The target is fungal prefoldin subunit 4.

Target sequence: MNRMLDRKDETDAEVNWDDQCKINTFSRLNQRLQYRKGYLKEKKLEKESIEDITEELELIDEERFFYKIGDIFIMLPIEEVKERLEKNQNEVDKNVDELEKEISKLDCYMEELKSDLYKKFGKAINLET

Starting minibinder sequence: SSLREVLAAPLRLVIGAAIQSAGGDDDDEINSPPRSVEEAARALERLAPRSSPRLVEAARRLLERAERRLEQ

Structure prediction before any mutation:
Amino acid sequence: MNRMLDRKDETDAEVNWDDQCKINTFSRLNQRLQYRKGYLKEKKLEKESIEDITEELELIDEERFFYKIGDIFIMLPIEEVKERLEKNQNEVDKNVDELEKEISKLDCYMEELKSDLYKKFGKAINLET
Amino acid sequence: SSLREVLAAPLRLVIGAAIQSAGGDDDDEINSPPRSVEEAARALERLAPRSSPRLVEAARRLLERAERRLEQ
């Protein structure tokens, strides 16, 4: 009852167990959504960095580079570096795609919960993120 | 932390090549691959006079882009 924000007299409906579960689920999904959005932003920046170095490698006349594999650095010829960067780019692209799909699903489910709760409680509840 | 390391990765690759081509017999702590954009900037300053112009130009372009991304 005291979780309602705007005006107490705008809702005649009491908060039952099902409503409390929906509110708790919405809060949990919003936390997951915010974390996923932050991680997506980081992955997009990683994607841009890979694109940048791939472009620069076409302009550099060095034949061998230190490349990080796991926790170690190993000297590799530029052609193998390009191959590993391409594989890394594909993995990052896949991660970005999966994150975008998960965010879309979270948004969709949260909109359904929001719609249900707003129909019952109106402006007495604030589910804005 | 993690973002700073990710953004430094292209710089590590180019600066690592510059360290190797410059002979690499300086202080081992200073010559290790940089772990951050800030370390990469300091390493580039030291290595620029001794490194190929193309390598230095590539590192400078990558550094500018990494710094812009950190400001976002």

Every structure and binding outcome described here comes from computational prediction, not from measurement.

What happens with R65Y, in the binder's third helix, where the arginine forms salt bridges with target D52 and E55? Predicted binding is much weaker, and the binder cannot be placed reliably. A neutral tyrosine probably cannot stand in for a positive charge beside these acidic residues.

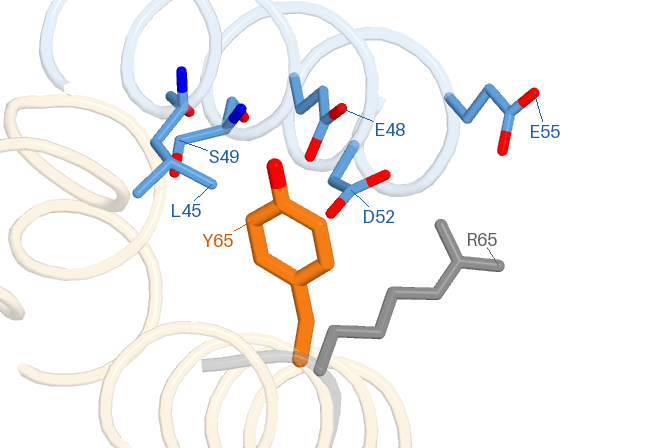
R65Y overlaid on the working design's pose, with the old side chain in gray, the new one in orange, and target E48, D52 and E55 in blue. Throughout, dashed lines are the polar contacts of just the one model drawn; only those that persist from model to model count as bonds in the text.

One turn along, binder R69 rests on target L45 and pairs with E48 and D52. How does R69P fare? It is strongly disfavored by the calculation. Proline gives up the charge and may also distort the helix, since it lacks a backbone NH.

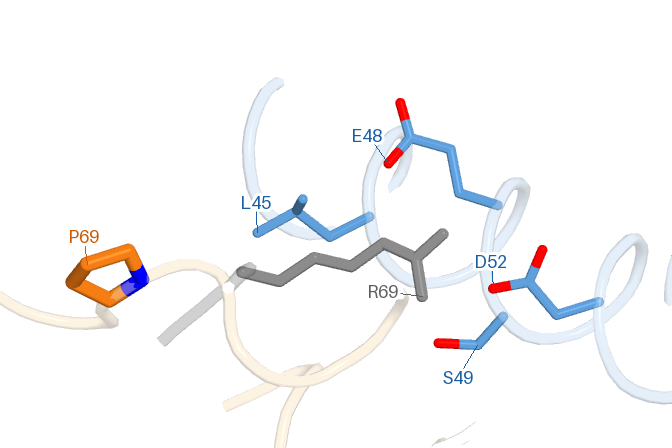
R69P overlaid on the working design's pose, near target L45, E48 and D52.

In the binder's first helix, L7 lies against target L45. What does L7Y do? The edit is predicted to weaken binding. There is no dependable pose to inspect, but tyrosine may be too bulky or polar for this contact between leucines.

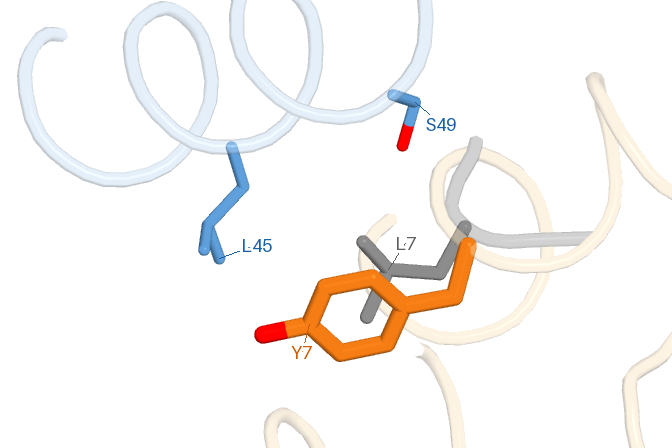
L7Y beside target L45 and S49.

What if V6A, Q20I and R65H are made together? Binder V6 touches target E46, Q20 touches target M75, and R65 pairs with target D52 and E55. This design is predicted to bind far more weakly. Histidine is mostly uncharged at neutral pH, so lost salt bridges are a plausible cause, though the three edits cannot be separated.

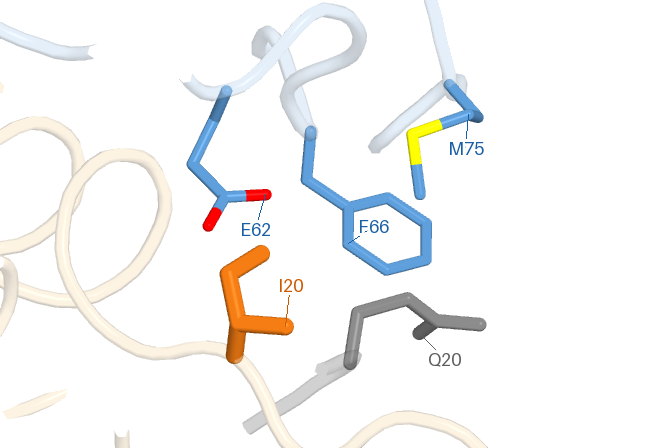
Q20I overlaid on the working design's pose, near target E62, F66 and M75.

Binder L13, in the first helix, sits among target I53, F65 and Y67. What follows from L13S? Predicted binding is weaker. A small, polar serine likely leaves this hydrophobic patch poorly covered.

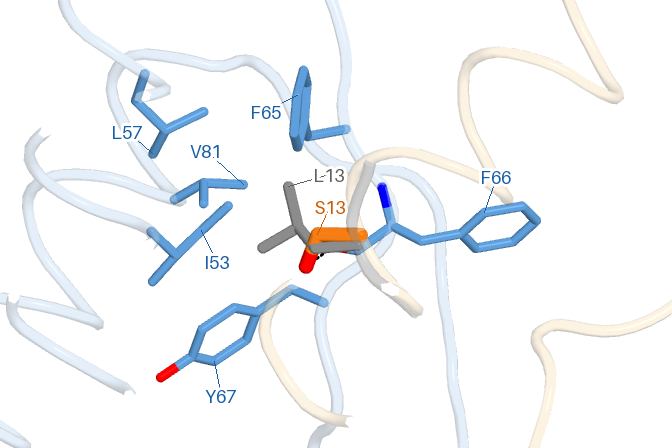
L13S among target I53, L57, F65 and Y67.

How does R69H compare with the arginine that reaches target L45, E48 and D52? It is predicted to weaken binding greatly. Histidine suits a helix better than proline does, so the two results together suggest that the long, charged side chain itself matters.

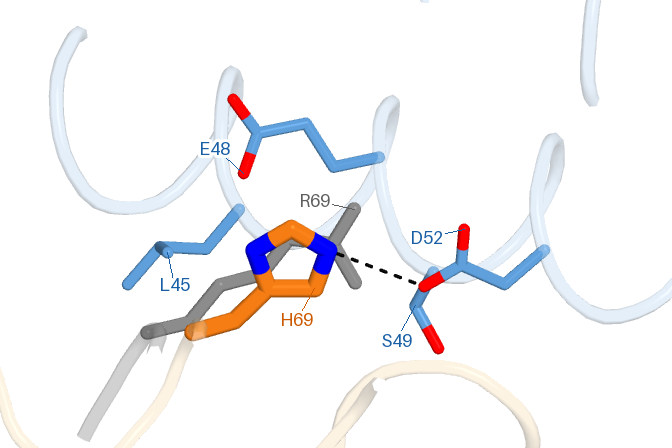
R69H with target L45, E48 and D52.

Binder P10 meets target S49 and I53 from the first helix. What is the effect of P10F? The calculation disfavors it and settles on no clear pose. The helices may lie too close here to admit an aromatic ring.

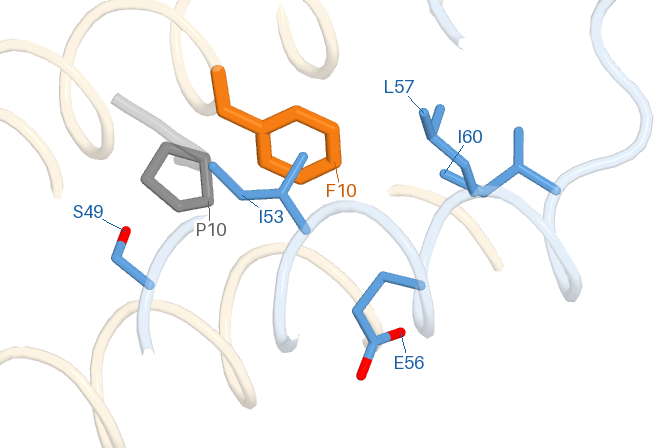
P10F near target S49, I53 and E56.

What about R54W, which replaces a third-helix arginine hydrogen-bonded to the backbone of target L59? The design is predicted to bind much more weakly. A rigid tryptophan probably cannot reproduce the polar contact that flexible arginine makes.

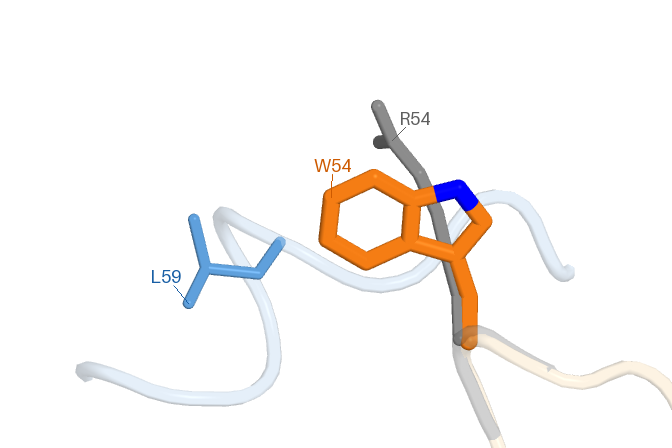
R54W overlaid on the working design's pose, beside target L59.

Back at the binder proline facing target S49 and I53, what does P10W bring? Predicted binding is far weaker. The larger ring costs more than phenylalanine does, which fits the idea of limited room.

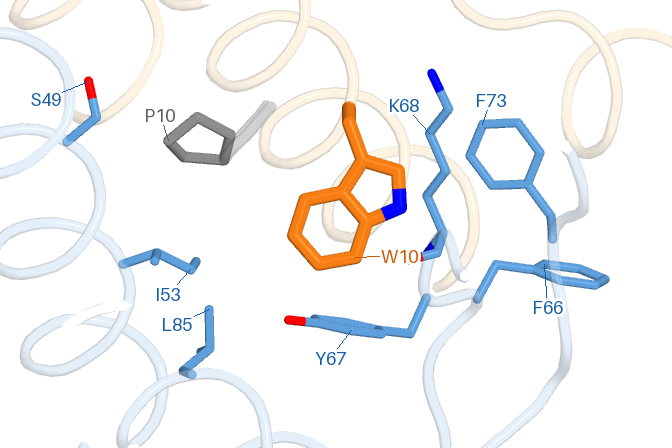
P10W overlaid on the working design's pose, near target S49, I53, Y67 and F73.

How does L13I, which exchanges leucine for its isomer against target I53, F65 and Y67, turn out? It is predicted to strengthen binding greatly, and this variant replaces the starting sequence as the working design. Binder I13 keeps the same partners, while its neighbor V14 now reaches target I60. Isoleucine branches closer to the backbone, a shape that may seat the helix more snugly on the hydrophobic patch.

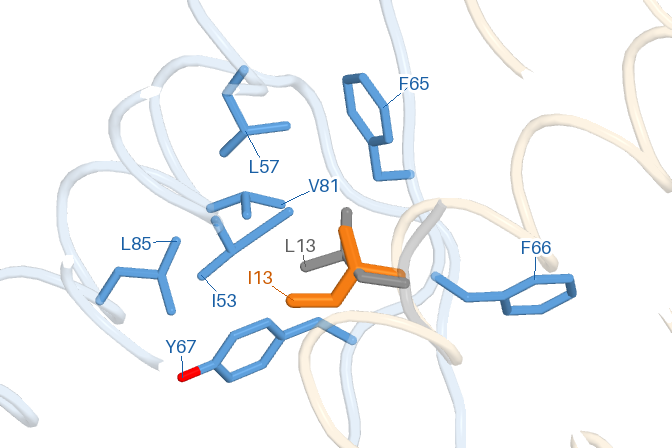
L13I among target I53, L57, F65 and Y67.

Binder S21 only grazes target E62, L55 lies on target I60 and E62, and A58 meets target E56 and I60. What comes of combining S21Y, L55N and A58K? The set is strongly disfavored by the calculation. Losing nonpolar cover over target I60 could be responsible, although no single edit can be blamed.

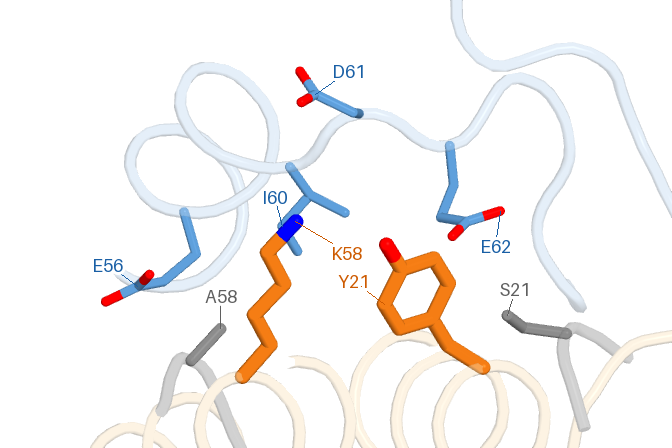
S21Y and A58K overlaid on the working design's pose, near target E56, I60, D61 and E62.

In the first helix, binder R12 leans on target F73 and sits near the like charge of target K68. Does R12F make a difference? Predicted binding is about the same, so the edit is not kept. The new ring touches target F66 and F73, and binder I30 gains a contact with F66, but binder P10 loses target S49. These changes may offset each other.

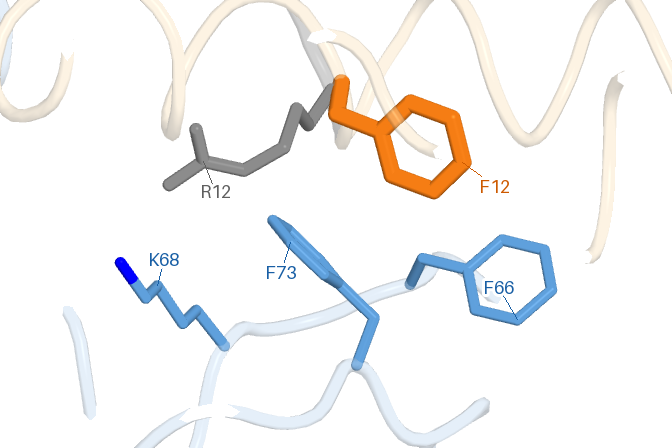
R12F with target F66, K68 and F73.

In the working design, binder R65 lies against target D52 and forms a salt bridge with it. What does R65E do? It is predicted to weaken binding sharply, most likely because the reversed charge turns attraction into repulsion.

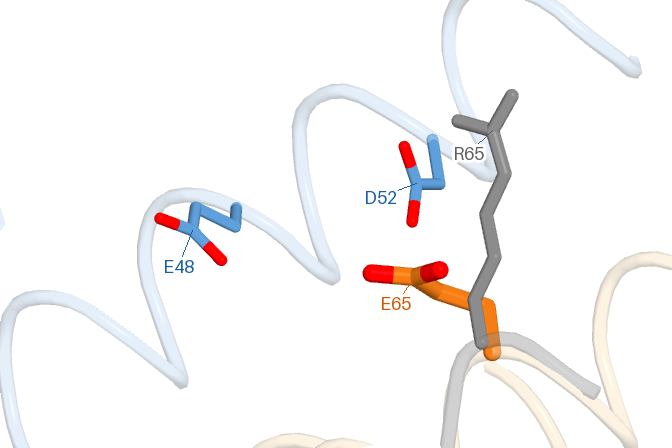
R65E overlaid on the working design's pose, near target E48 and D52.

How do G16V, R54N and L62K fare together? Binder G16 just brushes target F66, R54 now pairs with target D61, and L62 fits against target D52, I53 and E56. Predicted binding is much weaker, with no trustworthy pose. Crowding at the glycine site, a lost salt bridge or a charge pressed against target I53 could each contribute.

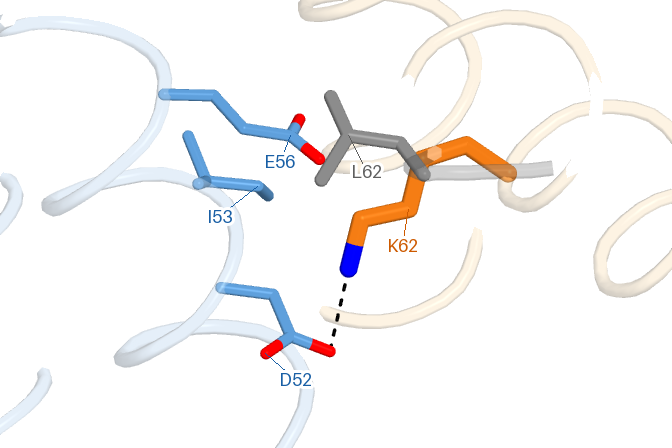
L62K beside target D52, I53 and E56.

Binder N31, in a loop, and A43, in the second helix, have no lasting contact with the target, whereas R65 pairs with target D52. What results from N31R, A43V and R65K? This design is predicted to bind more tightly, and all three edits are carried forward. Binder K65 preserves the salt bridge, while R31 and V43 still have no regular target partner. Lysine appears to be an acceptable source of positive charge, but the contacts do not explain the gain.

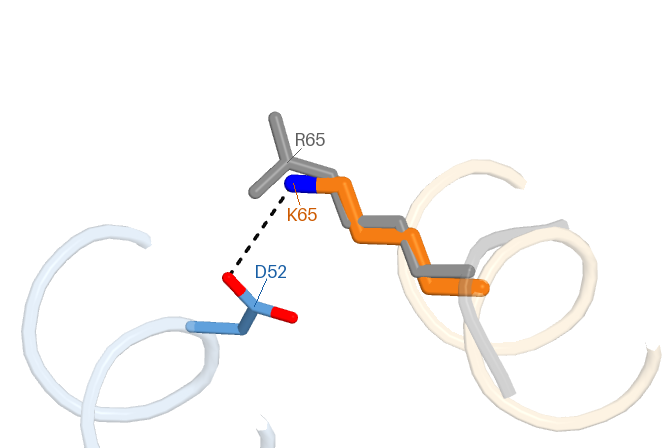
R65K beside target D52.

What happens when R12S replaces the binder arginine lying on target F73 and near K68? The edit is favored by the calculation and joins the working design. Serine still touches target F73, and binder R35 gains a hydrogen bond to the backbone of target D71. Relief of charge repulsion is unlikely to be the whole reason, since R12F also removes the charge. The smaller side chain may let the binder's loop approach.

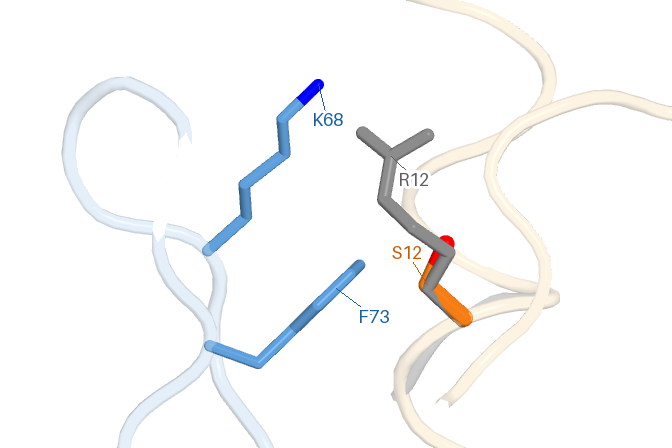
R12S with target K68 and F73.

Binder V14 contacts target I60, Q20 contacts target M75, and the loop residue P33 contacts target F66 and F73. Where do V14M, Q20F and P33I lead? Predicted binding is essentially unchanged, and the edits are not adopted. All three positions keep their partners, binder F20 and I30 reach target F66, and binder Q72 makes a backbone hydrogen bond to target K41. However, binder L3 loses target L45 and binder A58 loses target I60, so the edits seem to redistribute contact without a net benefit.

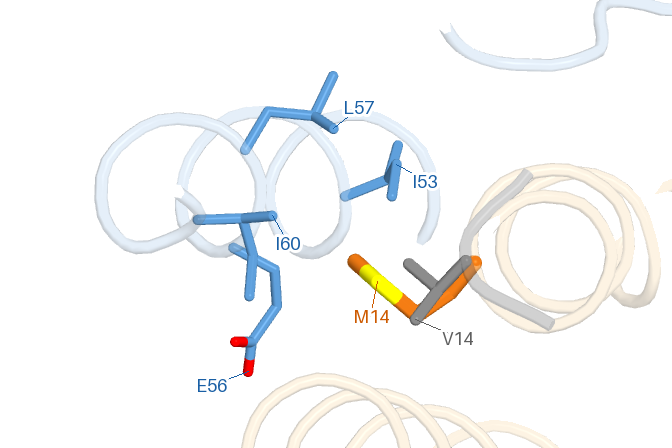
V14M near target I53, E56, L57 and I60.

The best design overall carries R12S, L13I, N31R, A43V and R65K, and is predicted to bind much more tightly than the starting minibinder.

Final sequence: SSLREVLAAPLSIVIGAAIQSAGGDDDDEIRSPPRSVEEAARVLERLAPRSSPRLVEAARRLLEKAERRLEQ

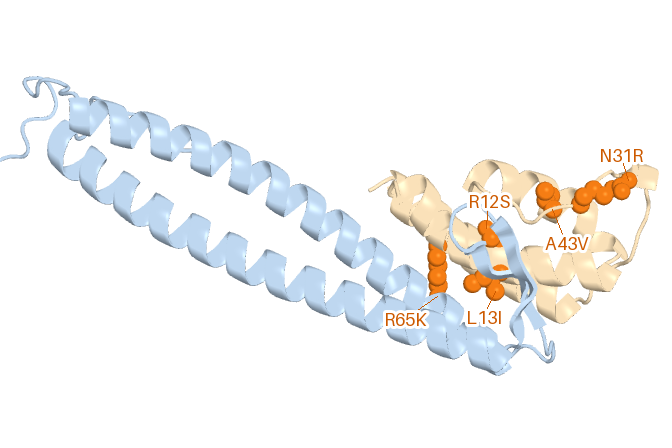
The final complex, with the target in pale blue, the binder in pale orange and the side chains that differ from the start as orange spheres.

Against this target, the predictions favor a closely fitted nonpolar surface bordered by positive charge. On the binder's first helix, they prefer isoleucine at position 13 against target I53, F65 and Y67, compact proline at 10, leucine at 7 and a small serine at 12, near target K68 and F73. On the third helix, binder L55, A58 and L62 cover target I60 and I53, although these positions are only edited in combination. Along the target's acidic helix, long, positive side chains are favored: lysine or arginine at binder position 65 for target D52, and arginine at 69 for target E48 and D52. Arginine at binder position 54 adds a polar contact near target L59.

The calculations argue against removing or reversing those positive charges, putting aromatic rings at binder positions 7 or 10, and making the hydrophobic center polar. Extra hydrophobic contact around target F66 brings no clear predicted gain, so the shape and charge of each side chain appear to count for more than added bulk.